# Binder variants against a bacterial histidine triad (HIT) protein

Target HIT protein: MDRSEHCAICALHANVERLRDLEIWRNRHWLLRHHPHPSPLLGWCLLDARRHLAGAIDFLDDEADEWGSIVQQASKLVKTVTGCDRVYAIAFGEGARHLHLHLIPRFQADQRSAAWSVADLYRDVEAGREQPVPFESVEEFLAAARLQSQEGFIN

Starting minibinder: GEARRKALQAQLVRLIARLIRLIKRSRESGIPEWDIVADQLEPLLGRAEDAIAASWANGSEATDREVERQIATAEEALGIHVPALHRALQ

Modelled complex:
């Protein structure tokens, strides 16, 4: 049963120590973070709703009003910091799950970042068949992303 | 114009992140000489941060030249110290 007290994303949001290594930016409604270790691709970020909600049908008016802007701002941040060619935005929902929008940088020269390949990359990294992104690369990304988040994000 | 300014800003943001990491690793090394290097890098970091903030606030030819100057300075410092620290930690 997927409830807020048993929700991994709610638990992550309450964990200051873990967020120190992942969080890029937050406001009242949203939290932007890097994919946790083992990270399949540098700059693969997640935009979480801070309130435990499953998807857009559950938005309060303020959340609905911000959604388009915050998705655009977070996608621009990923593109700027990584230098990728474009950013995929993907949400997977199964009912009562906590909303987390994947923002995945696409590099035309890197076939592993192609839409059909990212799920394979994720599985391969999780299984140990591919190397995860090094911690130090994520640290460097986070420093750049946190700096970039000072430009133009809504509060 | 505007596209070039955006590219310079993104480049400097990424270099600032690398400087922050270099300073952190230098201080965490436990090697006293590298605390001195970190102290020398702090004002460089400060100037780079000032340059990016000025470019975001009121982009101009003058701020573009300052961002370019800070990019060159950061690239030189990173080129010297990153490999040297790597060797020191071996």
């Amino acid at each position: 049963m997927d409830r807020s007290e048993h929700c991994a994303i709610c638990a992550l949001h309450a964990n200051v120590e873990r967020l120190r290594d992942l969080e890029i930016w937050r406001n009242r409604h949203w939290l932007l973070r890097h994919h946790p270790h083992p990270s399949p691709l540098l700059g693969w970020c997640l935009l979480d709703a801070r309130r435990h909600l499953a998807g857009a049908i559950d938005f309060l008016d303020d959340e609905a009003d911000e959604w388009g802007s915050i998705v655009q701002q977070a996608s621009k941040l990923v593109k700027t910091v990584t230098g990728c060619d474009r950013v995929y935005a993907i949400a997977f929902g199964e009912g009562a799950r906590h909303l987390h929008l994947h923002l995945i940088p696409r590099f035309q020269a890197d076939q592993r970042s192609a839409a059909w390949s990212v799920a394979d990359l994720y599985r391969d990294v999780e299984a140990g068949r591919e190397q995860p992104v090094p911690f130090e690369s994520v640290e460097e990304f986070l420093a750049a992303a946190r700096l970039q988040s000072q430009e133009g994000f809504i509060n | 114009g505007e596209a070039r300014r955006k590219a310079l800003q993104a480049q400097l943001v990424r270099l600032i992140a690398r400087l922050i990491r270099l300073i952190k690793r230098s201080r965490e090394s436990g090697i006293p000489e590298w605390d001195i290097v970190a102290d020398q890098l702090e004002p460089l970091l400060g100037r780079a941060e000032d340059a990016i903030a000025a470019s975001w606030a009121n982009g101009s030819e003058a701020t573009d030249r300052e961002v370019e100057r800070q990019i060159a300075t950061a690239e030189e410092a990173l080129g010297i110290h990153v490999p040297a620290l790597h060797r020191a930690l071996q």

All structures and binding changes here are computed predictions, and none has been checked by measurement.

## A17→N

Where A17→N is made in the binder's first helix, predicted affinity falls sharply. In the starting design, A17 rests against the target's E140, A143 and A144. With asparagine, the model finds no reliable bound arrangement, perhaps because a larger, polar side chain cannot fit so close to the target helix. A17 stays.

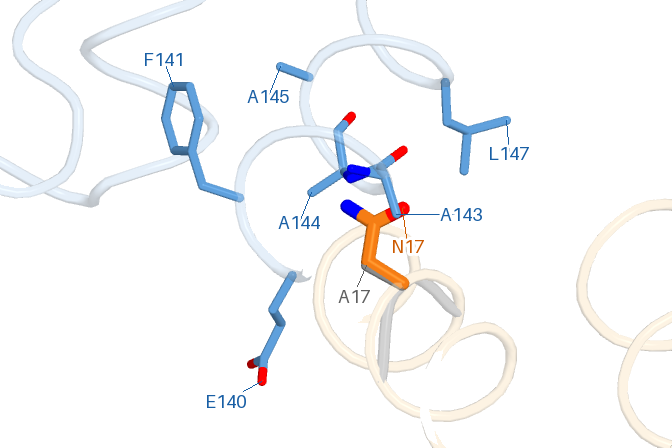
A17→N overlaid on the earlier design's pose, with the old side chain gray, the new one orange and target residues, including E140, A143 and A144, blue. Only one of the repeated predictions is pictured each time, with dashes for its possible hydrogen bonds; the description keeps to bonds found in a majority of the models.

## R18→L

Variant R18→L is predicted to be strongly affinity-lowering. R18, next along the first helix, lies against the target's E140, where a positive charge is a natural match. Leucine is shorter, branched and uncharged, but the variant has no dependable pose to show which difference matters. Arginine is kept.

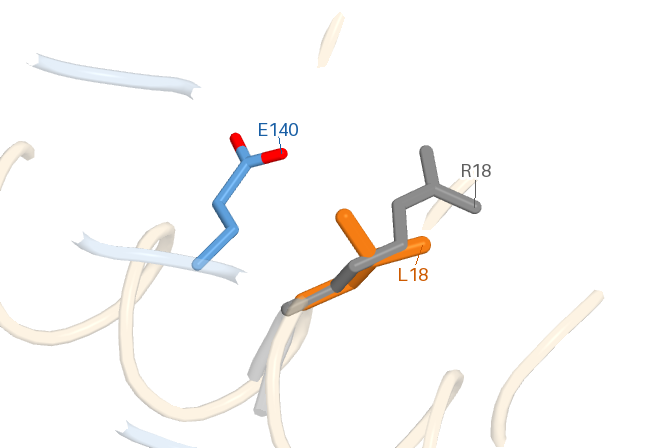
R18→L beside the target's E140.

## R18→P

Per the model, R18→P probably impairs recognition of the target severely. The arginine that meets the target's E140 is gone, and the binder's placement becomes uncertain. Proline lacks the backbone NH needed for helical hydrogen bonding, so it may also distort the first helix. The starting design remains the best so far.

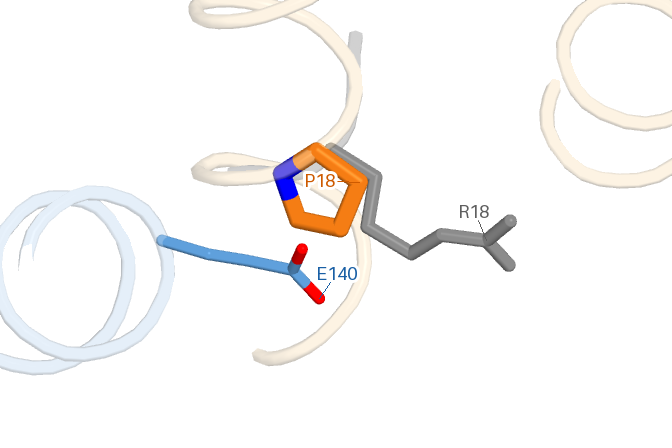
R18→P overlaid on the earlier design's pose, near the target's E140.

## I16→L

The I16→L variant is expected to lose much of its affinity for the target. I16, on the first helix, makes a hydrophobic contact with the target's L147. Leucine has the same size and differs only in its branching, yet no convincing complex emerges. The contacts do not explain so large a drop, and I16 stays.

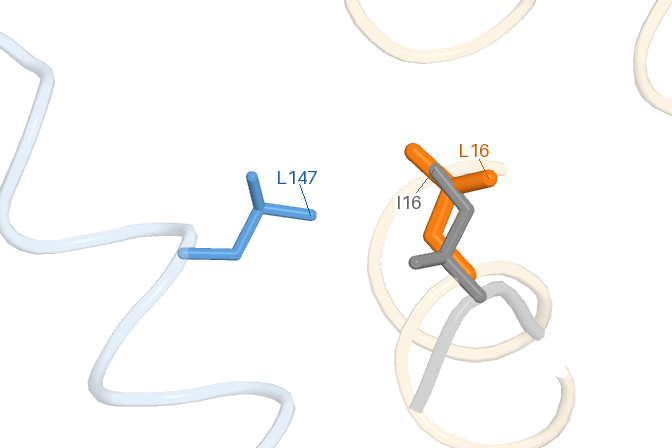
I16→L next to the target's L147.

## A17→K

With A17→K on the binder, modelled affinity is greatly decreased relative to the best design so far. Lysine could in principle pair with the target's E140, but the model cannot settle on a binding mode. As with asparagine, the likely trouble is lack of room where alanine meets the target's E140, A143 and A144. The replacement is dropped.

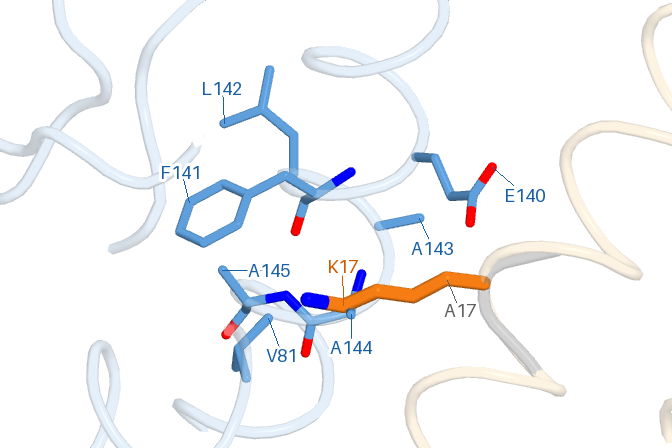
A17→K overlaid on the earlier design's pose, among target residues including E140, A143 and A144.

## A17→G

Where A17→G is made, the binder's predicted affinity climbs steeply. Without alanine's methyl group, position 17 only grazes the target's E140, A143 and A144. The binder's I20 gains a contact with target A143, while its R21 loses a salt bridge to target E136.

Glycine usually costs a helix some stability, but here it may let the two helices sit together more comfortably. A tight space would also account for the asparagine and lysine results. This variant becomes the best design so far.

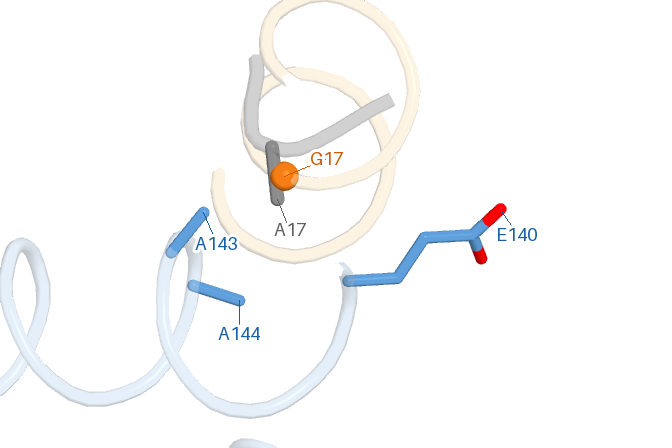
A17→G facing the target's E140, A143 and A144.

## R14→W

Variant R14→W is computed to be strongly affinity-lowering. R14, on the first helix, donates a hydrogen bond to the backbone of the target's T80 and leans on V81. Tryptophan gives up that bond and spreads over target V81, E140, F141 and A144, while the binder's I52 loses touch with target L147. The bulky double ring may gain local packing at the expense of fit elsewhere. R14 is retained.

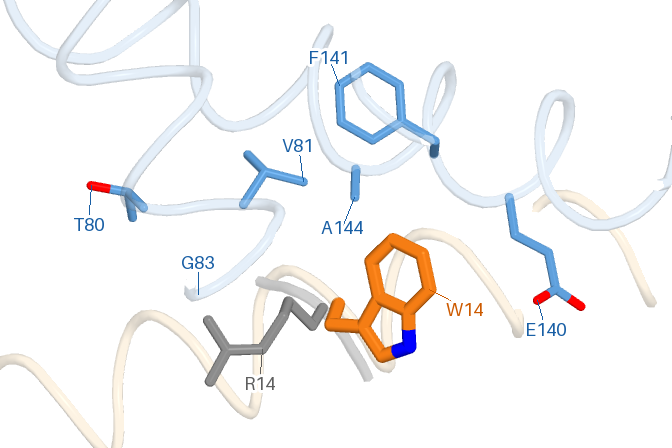
R14→W with target residues including T80, V81, E140, F141 and A144.

## R14→M

According to the model, R14→M probably weakens recognition of the target a great deal. Methionine is long and flexible like arginine, but its side chain cannot donate a hydrogen bond to the target's T80. It may offer too little in return, though there is no trustworthy pose to inspect. The A17→G design stays ahead.

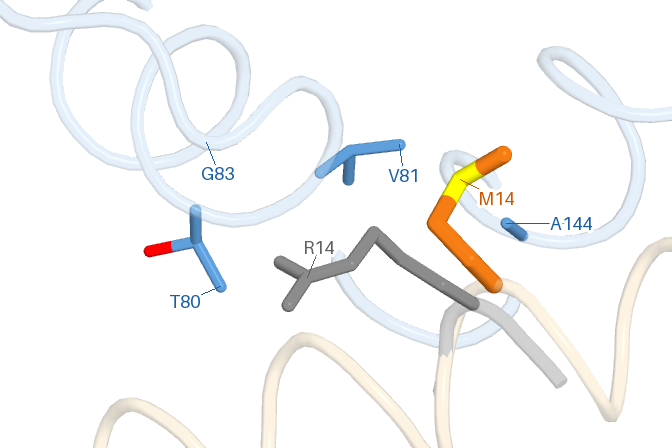
R14→M near the target's T80, V81, G83 and A144.

## R14→K

The R14→K variant is predicted to lose affinity by a wide margin. Lysine keeps the positive charge, yet the binder no longer docks convincingly. Charge alone therefore seems insufficient: arginine's reach and flat guanidinium group may be what allow it to engage both T80 and V81 on the target. R14 stays.

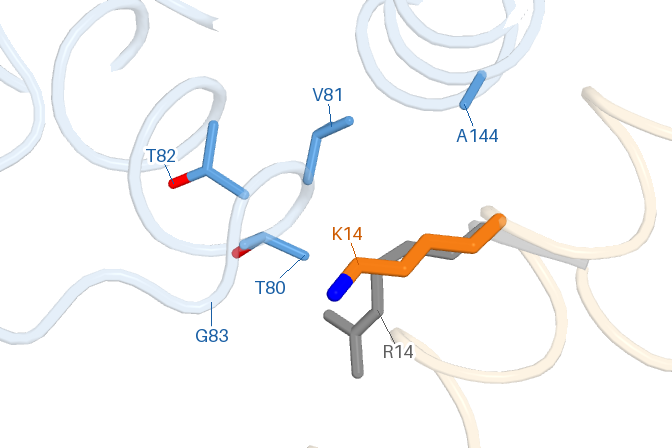
R14→K beside target residues T80 to G83 and A144.

## A53→H

With A53→H on the binder, predicted affinity is increased relative to the best design so far. A53, on the second helix, has no consistent contact with the target. Histidine reaches the target's Q150, lying against it and forming a hydrogen bond. A polar ring suits glutamine's amide, and this added contact plausibly explains the gain. H53 is carried forward with G17.

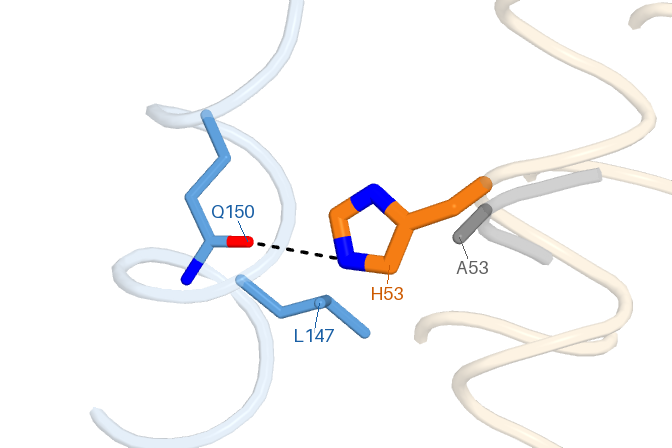
A53→H with the target's L147 and Q150.

## R21→V

Where R21→V is made, computed affinity rises. In the best design so far, R21 on the first helix touches the target's E136 and E140 and forms salt bridges with E139 and E140. Valine gives up the bridges but nestles against E139 and E140, and the binder's R25 gains a contact with target E136.

Exposed salt bridges often contribute little, because water competes for both partners. A compact side chain may fit better here while leaving E136 open to the binder's R25. The best design so far is now A17→G/R21→V/A53→H.

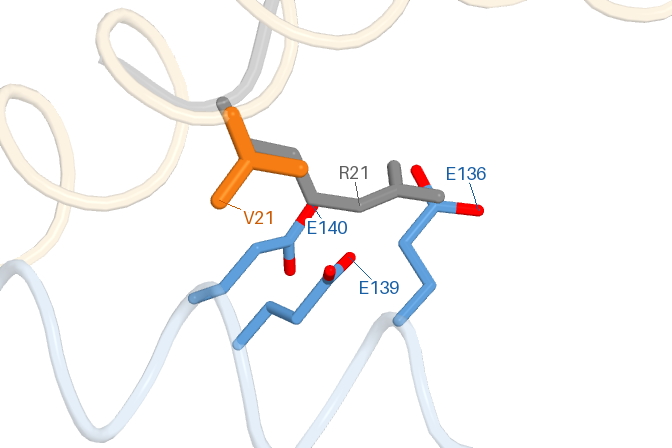
R21→V facing the target's E136, E139 and E140.

## W56→R

Variant W56→R is modelled as strongly affinity-lowering. W56, on the second helix, covers the target's L147, Q148 and E151. Arginine makes a hydrogen bond to Q148 and a salt bridge with E151, but no longer touches L147. The binder's I52 also loses L147, and its H53 loses the hydrogen bond to target Q150. The new polar links apparently cannot replace the broad ring and the neighboring contacts it may support. W56 is kept.

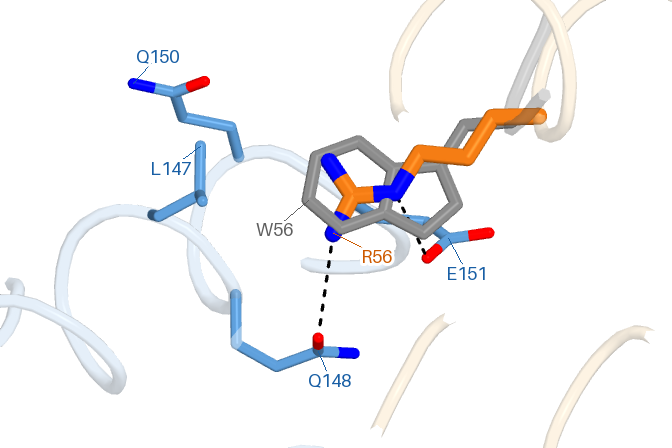
W56→R with the target's L147, Q148, Q150 and E151.

## A10→M

Per the model, A10→M probably impairs recognition of the target. A10, on the first helix, only brushes the target's T80, whereas methionine presses against T80 and Q148. The binder's R14 meanwhile trades its packing against target V81 for a hydrogen bond to that residue's backbone. Disturbing R14 may be the cost, though the contacts give no clear answer. A10 stays.

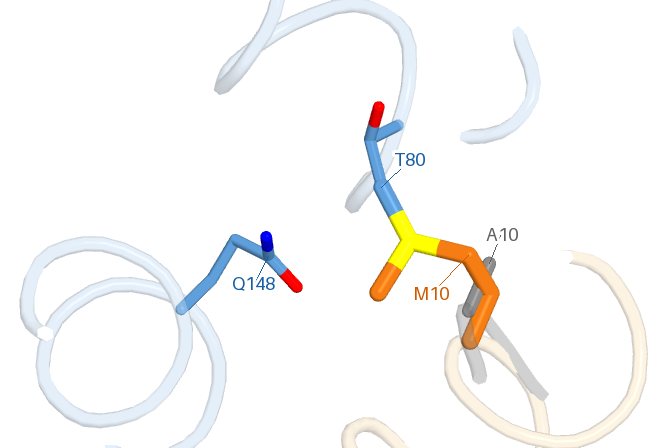
A10→M near the target's T80 and Q148.

## I16→L on the A17→G/R21→V/A53→H design

This I16→L variant is expected to keep roughly the affinity of the best design so far. Leucine takes over isoleucine's contact with the target's L147, and the binder's W56 adds a contact with target Q150 and a hydrogen bond to E151.

The same replacement fares far worse in the starting design, which suggests that the improved interface can absorb a small change of shape. With no clear gain, I16 is retained.

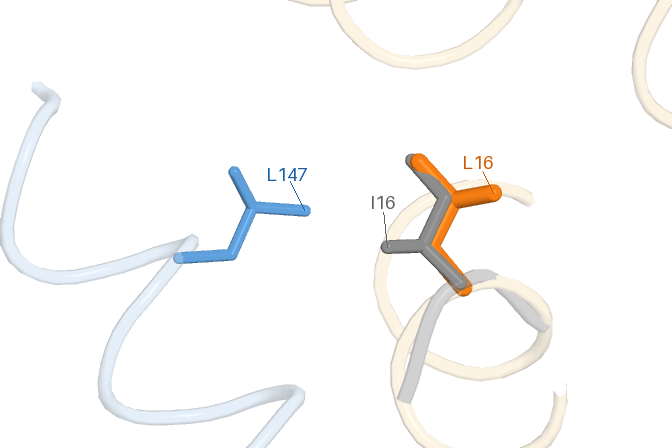
I16→L against the target's L147.

## V13→W

With V13→W on the binder, predicted affinity is far below that of the best design so far. V13, on the first helix, sits against the target's A144 and L147. Tryptophan touches both and reaches Q148, but the binder shifts position.

Binder E49 now meets target L147, and binder H53 forms a hydrogen bond to target E151. In exchange, the binder's R14 loses both target T80 and V81, and its I16 loses L147. The ring seems too large for the space and likely pries its neighbors away. V13 stays.

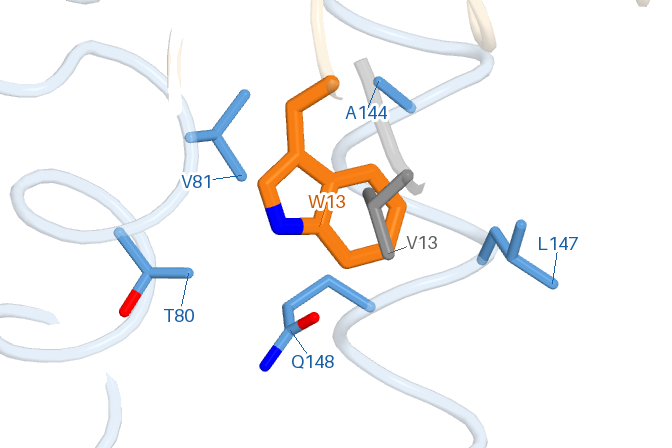
V13→W among the target's T80, V81, A144, L147 and Q148.

## R14→Y

Where R14→Y is made, predicted affinity is about preserved. Tyrosine gives up the hydrogen bond to the target's T80 backbone, keeps contact with V81 and adds F141 and A144. Elsewhere, the binder's R18 gains a salt bridge with target E140, and its H86 a hydrogen bond to target E136.

The T80 bond thus appears replaceable. A single aromatic ring may supply enough packing without the disruption seen with tryptophan. Since the result is level, R14 is kept.

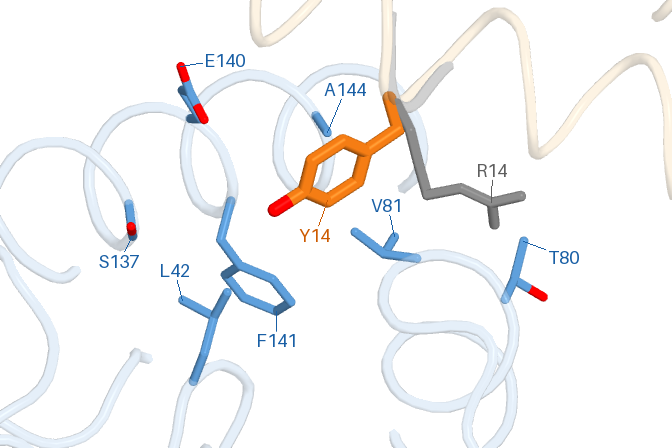
R14→Y with target residues including T80, V81, F141 and A144.

## R18→M

The model suggests that R18→M probably leaves recognition of the target intact. Methionine lies against the target's E140 as arginine does, so a long, flexible chain may matter more here than charge. Leucine and proline were tried only in the starting design, so their losses could reflect that background as well as their shapes. R18 stays.

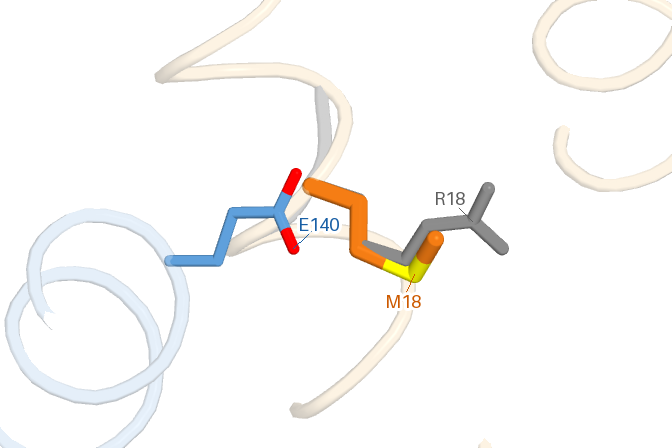
R18→M alongside the target's E140.

## The final design: A17→G/R21→V/A53→H

The best design overall is: GEARRKALQAQLVRLIGRLIVLIKRSRESGIPEWDIVADQLEPLLGRAEDAIHASWANGSEATDREVERQIATAEEALGIHVPALHRALQ

It is predicted to bind far better than the starting design, and its interface is modelled with confidence.

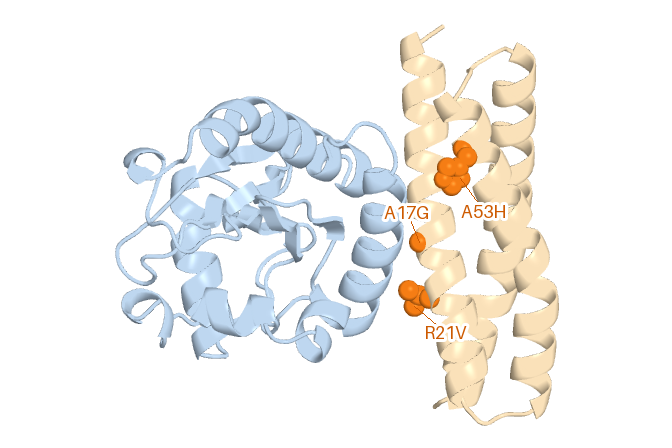
The whole final complex, with the target pale blue, the binder pale orange and the side chains that differ from the start as orange spheres.

## What this target wants from a binder

The predictions favor a binder that fits closely along the target helix running from E136 to Q150. Opposite target E140, A143 and A144, binder position 17 does best as glycine, with I20 beside it reaching A143. The target's L147 draws a hydrophobic cluster of binder V13, I16, I52 and W56. Position 13 favors compact valine over tryptophan, position 56 favors tryptophan over arginine, and position 16 accepts leucine in the improved design but not in the starting one.

Around this center, the predictions favor histidine at binder position 53, bonding to target Q150. Position 14 suits either arginine, which reaches the target's T80 backbone, or tyrosine, which rests on target V81, F141 and A144. Position 18 takes arginine or methionine. At the target's acidic patch, valine is preferred to arginine at binder position 21, while the binder's K24 and R25 form salt bridges with target E139 and E136, respectively.

On the binder, the predictions argue against asparagine or lysine at 17, added bulk at 10 or 13, and lysine, methionine or tryptophan at 14. Proline and leucine at 18 are also disfavored, at least in the starting design. Both replacements that win new contacts at positions 13 and 56 rank far lower, so the predictions favor protecting the existing packing around the target's L147.